# Redesigning a minibinder for an archease domain-containing protein

The target is an archease domain-containing protein from unclassified Elusimicrobiota.

Target sequence: MKKFTPIDHTADLGIEVYGKTLNKLFENSACGMFSLITDINKVKNSKTVKIKLDSPDTETLLITWLNELQYYYSVQKMLFNKFSVVIVSRMRACPNSGEAISLESEVSGEKIGRHRIFHDIKAATYHDLRITRTPDGYKTRIIFDV

Starting minibinder: DEDEDEELLELISFLKEIISILEPQLDLIDSDEAKWLKNQIKNFKKMYKRMKESEESGDDDDDERKRRRRNAIYSQAKQLLPLVMKVLENQ

In silico complex, binder last:
Amino acid sequence: MKKFTPIDHTADLGIEVYGKTLNKLFENSACGMFSLITDINKVKNSKTVKIKLDSPDTETLLITWLNELQYYYSVQKMLFNKFSVVIVSRMRACPNSGEAISLESEVSGEKIGRHRIFHDIKAATYHDLRITRTPDGYKTRIIFDV
Amino acid sequence: DEDEDEELLELISFLKEIISILEPQLDLIDSDEAKWLKNQIKNFKKMYKRMKESEESGDDDDDERKRRRRNAIYSQAKQLLPLVMKVLENQ
Repeated sequence: MKKFTPIDHTADLGIEVYGKTLNKLFENSACGMFSLITDINKVKNSKTVKIKLDSPDTETLLITWLNELQYYYSVQKMLFNKFSVVIVSRMRACPNSGEAISLESEVSGEKIGRHRIFHDIKAATYHDLRITRTPDGYKTRIIFDV
Repeated sequence: DEDEDEELLELISFLKEIISILEPQLDLIDSDEAKWLKNQIKNFKKMYKRMKESEESGDDDDDERKRRRRNAIYSQAKQLLPLVMKVLENQ
């Protein structure tokens, strides 16, 4: 099962992402985003960042997490090539109690050095974002602002 | 809860208005964090505009999809405002 594939989009850059589980879908989404940014095979794993997030739904969680990673890329000058995600659904005591799903992640990489940057991605966007079930798991389309 | 849905739209509109008032102050800051935040606000404004256009056009055959869209926009606005304040305070 392929992890992700580029999509043909005339105005923006995008990928279609696949995963057997939501955890894998998220991991492959981040892998796809950083593969668009750089040659991910040339990124070392000397530093690890832990990220915890809560969200009302899965699509919001994905985009918030990807934009947190993009913050590290654009502001802290980090590139990542290894992604470990655990997503936990919370039982709601009340229908309007707020955050319903959470993410804990460990992402590894290094400070940008002599890496080649293919695309200076500025954000992951909500455009056309829908996580759908497939016979083999999940898929989504992610459109980036460059 | 229908009362909660209308309160949510009011909160989104209020947060969007506050962010729009504060955003020009970010233009005065030359930093990677301010640049990142302006891009996040740009994305938020696109999603807000699309939400408003979709709800005004009357294409609303799926109330659950509308609720999810509103929740996504509210979550983004709720994240952005504290970040704007933090960046402005560091000046």

Nothing here is measured: every structure and every effect on binding is a model's prediction.

## Step 1: Q40->E/M47->I

We begin in the binder's second helix, where Q40 rests against target N67 and M47 against target Y126. Computed binding drops sharply, and the model finds no reliable placement for the binder. A new charge beside N67 may be unwelcome, but we cannot separate the two replacements.

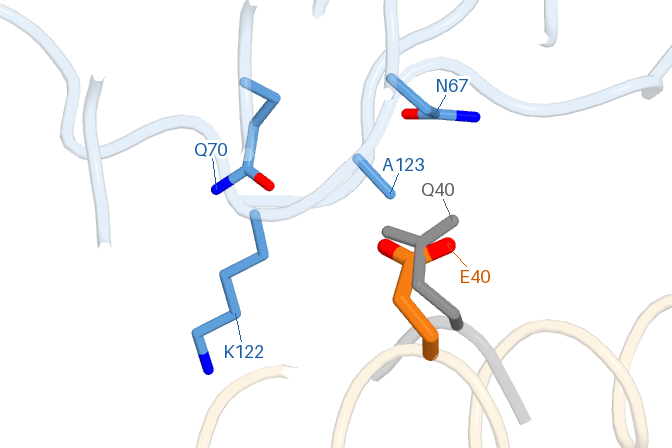
Q40->E near target N67, Q70, K122 and A123, with the old side chain gray, the new one orange and target residues blue. Dashes in these pictures mark polar contacts in a single prediction; the text goes by what most predictions agree on, which may be fewer bonds.

## Step 2: D1->E/S75->D

Binder D1 has no lasting contact, while S75, in the third helix, lies against target P56. This variant is far less likely to bind, by the model, and its position is uncertain. Aspartate at 75 is the likelier cause, since it would bring negative charge toward target D57.

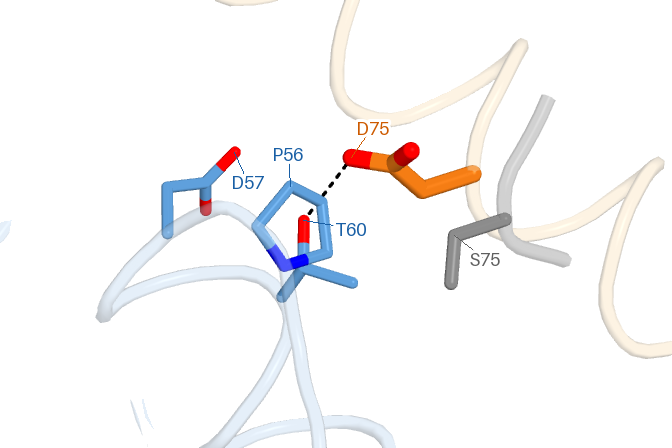
S75->D with target P56, D57 and T60.

## Step 3: W36->F

Binder W36, in the second helix, covers Q70, Y71 and V75 on a target helix and hydrogen-bonds to Q70. With this single replacement, predicted binding is stronger, and we have a new parent sequence. Phenylalanine gives up the hydrogen bond but covers the same residues, and binder Q40 gains a hydrogen bond to target N67. The smaller ring may let the helices settle together better.

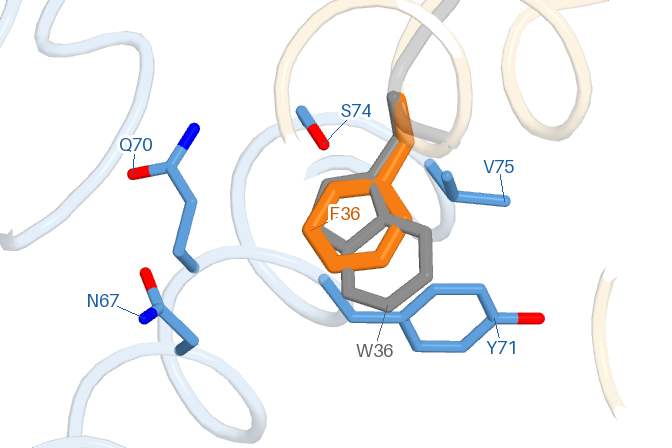
W36->F with target N67, Q70, Y71, S74 and V75.

## Step 4: D32->G/R65->L

Binder D32 touches target V75 and forms a salt bridge with K77; binder R65 sits near a like charge, target R130. Predicted binding is much weaker, with no trustworthy pose. Glycine cannot make the bridge and tends to loosen helices, which may outweigh any relief from repulsion.

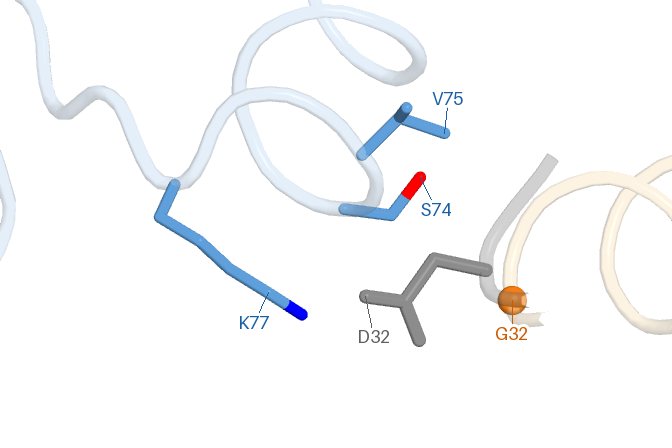
D32->G near target S74, V75 and K77, with variant and parent superimposed.

## Step 5: N43->A/Q79->R

Binder N43 leans on target T125, and Q79, in the third helix, hydrogen-bonds to target T64. Computed binding goes up, so both replacements stay. A43 only grazes target A123, T125 and D145, while R79 forms a salt bridge with target E68. Binder K46 also takes over from K42 as the partner of D145. The E68 bridge is a plausible benefit, though alanine may contribute too.

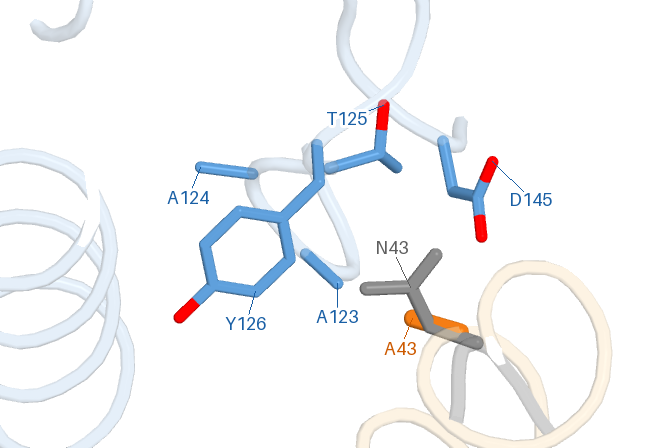
N43->A with target A123, A124, T125, Y126 and D145.

## Step 6: E4->K/R68->M/R79->E

Binder E4 has no stable partner in the parent sequence, whereas R68 and R79 pair with target E59 and E68, respectively. The variant is predicted to bind far more weakly. M68 merely brushes E59, and neither K4 nor E79 holds a contact. Losing both salt bridges to this acidic helix probably matters more than a new one between binder R50 and target D12.

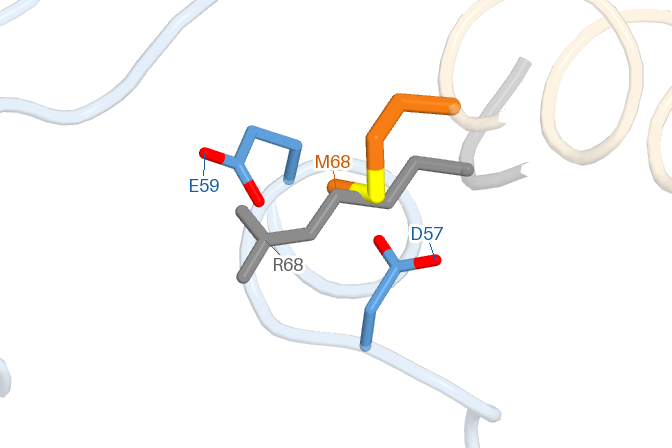
R68->M with target D57 and E59.

## Step 7: N39->D/Q40->S/M47->Q

Back on the second helix, binder N39 touches target K122, Q40 hydrogen-bonds to N67, and M47 meets Y126. Computed binding falls steeply. D39 still touches K122, and Q47 finds T125 and the backbone of Y126, but S40 loses contact. Serine is probably too short to reach N67, although the other replacements may share the cost.

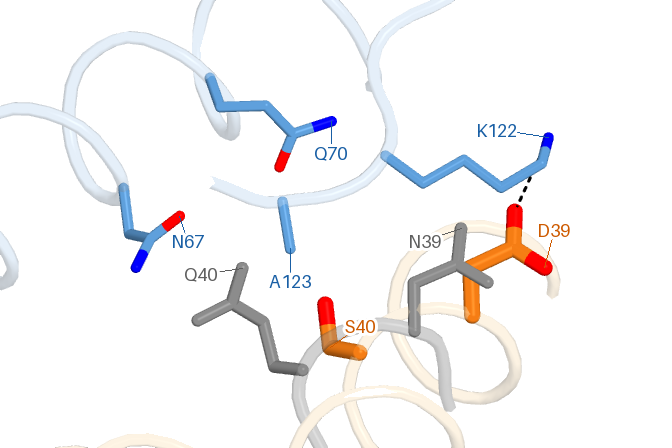
Q40->S/N39->D with target N67, Q70, K122 and A123.

## Step 8: L28->K/M47->L/R50->D

Binder L28, in the first helix, has no regular contact; M47 lies on target Y126, and R50 hydrogen-bonds to target H127. Predicted binding hardly changes, and we keep the parent sequence. L47 preserves the Y126 contact, while K28 and D50 have no steady partner. This suggests that the H127 bond is dispensable.

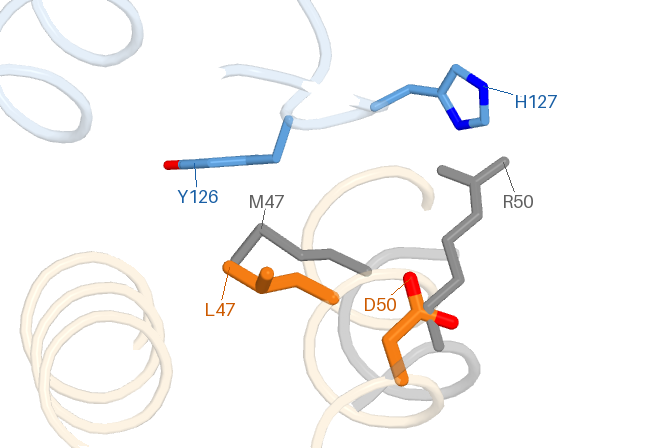
M47->L/R50->D with target Y126 and H127.

## Step 9: F36->L/R50->M

Here we replace the binder's ring over target Q70, Y71 and V75, along with the arginine at H127. By the model, binding becomes much less likely, and no dependable pose emerges. Since the previous step tolerates losing R50, suspicion falls on leucine, which lacks the broad, flat face of phenylalanine.

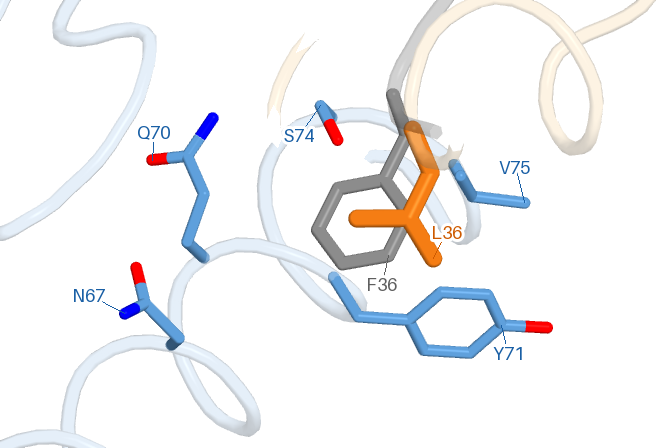
F36->L near target N67, Q70, Y71, S74 and V75, with variant and parent superimposed.

## Step 10: N39->E/R79->Y

Binder N39 sits against target K122, and R79 bridges to target E68. Predicted binding is weaker. E39 still meets K122 but comes close to the negative charge of target D145; Y79 rests on target T64 without a salt bridge. Either change in charge could explain the decline.

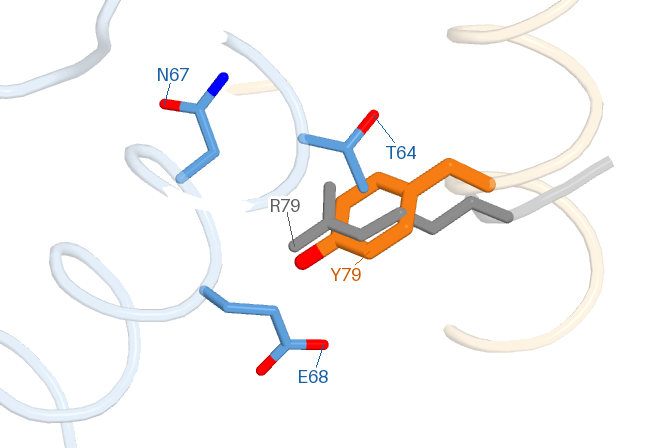
R79->Y with target T64, N67 and E68.

## Step 11: D32->S/Q40->F

These replacements involve two polar links, from binder D32 to target K77 and from binder Q40 to target N67. Computed binding goes down by a wide margin, and the model cannot place the binder with confidence. Serine lacks the charge and phenylalanine the hydrogen-bonding amide, so both links are presumably lost.

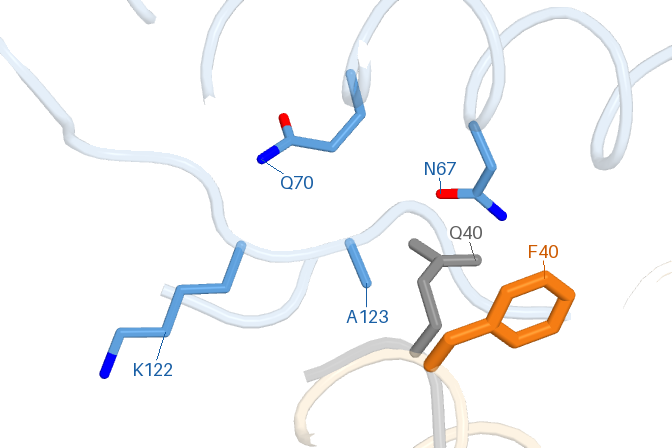
Q40->F near target N67, Q70, K122 and A123, with variant and parent superimposed.

## Step 12: K46->R/R68->K/L83->R

Binder K46 pairs with target D145 and binder R68 with target E59, while L83, in the third helix, has no consistent partner. The variant is predicted to bind more tightly and becomes the parent sequence. Both bridges survive, K68 also touches target D57, and R83 joins R79 at target E68. Extra positive charge plausibly suits this acidic face, but credit belongs to the trio.

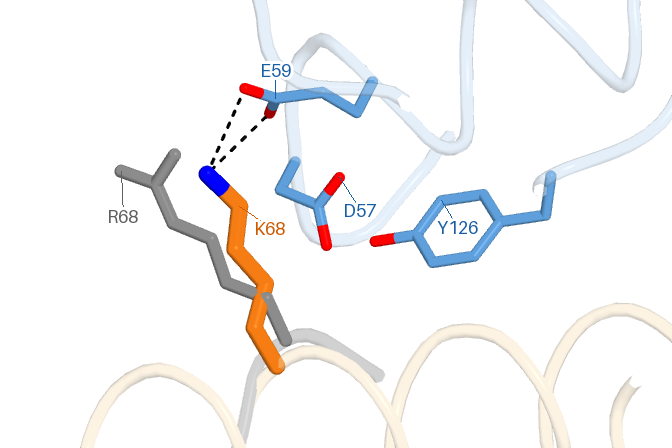
R68->K with target D57, E59 and Y126.

## Step 13: N39->D/K68->Y/R79->K

Binder N39 contacts target K122, K68 engages D57 and E59, and R79 spans T64 and E68. Computed binding goes down. D39 stays on K122, but Y68 only skims D57, and K79 keeps T64 without bridging to E68. The lost bridges are the likely reason; at 79, a positive charge alone seems insufficient.

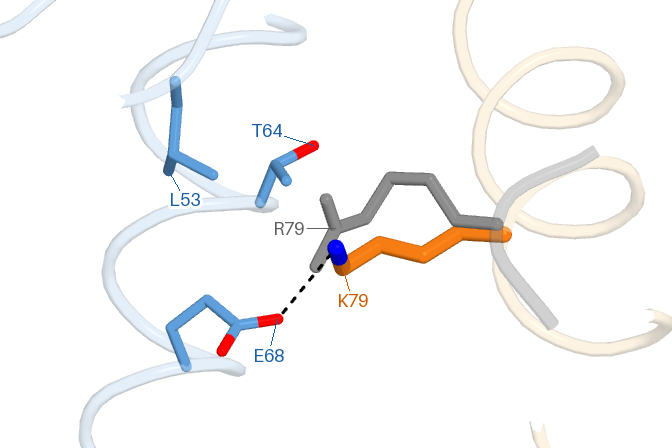
R79->K with target L53, T64 and E68.

## Step 14: M47->I/R83->H

Binder M47 lies against target Y126, and R83 shares target E68 with R79. Predicted binding stays about level, so the parent sequence stands. I47 maintains the Y126 contact, while H83 trades the bridge for contact with target Y71. Isoleucine's acceptability here points to Q40->E as the trouble in step 1.

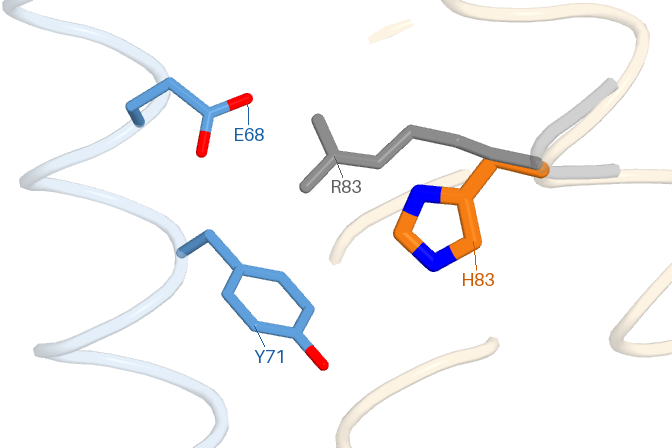
R83->H with target E68 and Y71.

## Step 15: F36->V/K68->Y

Binder F36 covers target Q70, Y71 and V75, and K68 meets D57 and E59. The model rates this variant far less likely to bind. The binder adopts a different pose, with V36 retaining only Y71 and Y68 landing on target R90, M91 and A100. Tyrosine causes no such move in step 13, so the missing ring at 36 may be what unseats the binder.

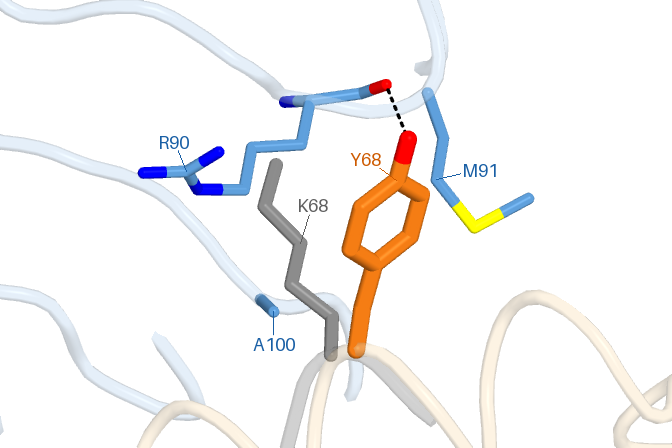
K68->Y near target R90, M91 and A100, with parent and variant superimposed.

## Step 16: R69->L/Q76->I

In the binder's third helix, R69 has no persistent contact and Q76 hydrogen-bonds to target T64. Predicted binding is stronger, and we keep both replacements. L69 settles against target Y126, I76 lightly touches T60 and I63, and binder R65 no longer sits close to target R130. Added nonpolar contact may outweigh the lost hydrogen bond, though neither replacement is tested alone.

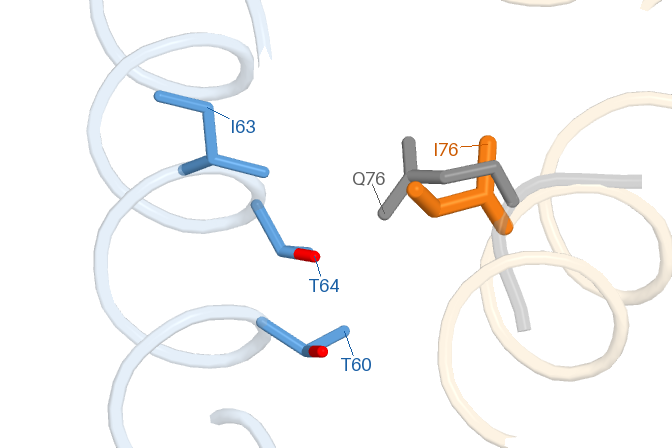
Q76->I with target T60, I63 and T64.

## What this target wants

The best design carries W36->F/N43->A/K46->R/R68->K/R69->L/Q76->I/Q79->R/L83->R. It is predicted to bind far more tightly than the starting minibinder, with a confidently modelled interface.

Final sequence: DEDEDEELLELISFLKEIISILEPQLDLIDSDEAKFLKNQIKAFKRMYKRMKESEESGDDDDDERKRKLRNAIYSIAKRLLPRVMKVLENQ

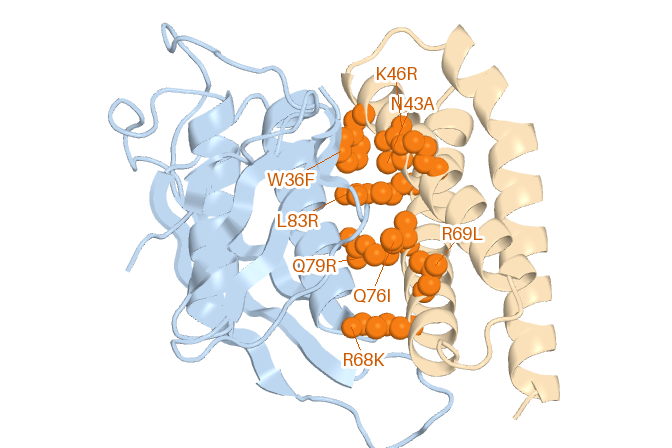
The final complex, with the target pale blue, the binder pale orange and side chains that differ from the start as orange spheres.

On the binder's second helix, the predictions favor phenylalanine at 36 over target Q70, Y71 and V75, flanked by D32 pairing with target K77 and Q40 hydrogen-bonding to target N67. Further along, they favor a small residue at 43 and a positive one at 46, facing target D145. Target Y126 suits nonpolar company: methionine, leucine or isoleucine at binder position 47, with L69 and A72 from the third helix.

That helix also supplies positive charge for the target's acidic face, through lysine or arginine at 68 for E59 and arginine at 79 for E68. Binder positions 50 and 83 appear more forgiving.

The predictions argue against aliphatic residues at binder position 36, acidic ones at 39, 75 or 79, and giving up D32, Q40 or the bridges from 68 and 79. These warnings come from combined replacements, so each remains an inference.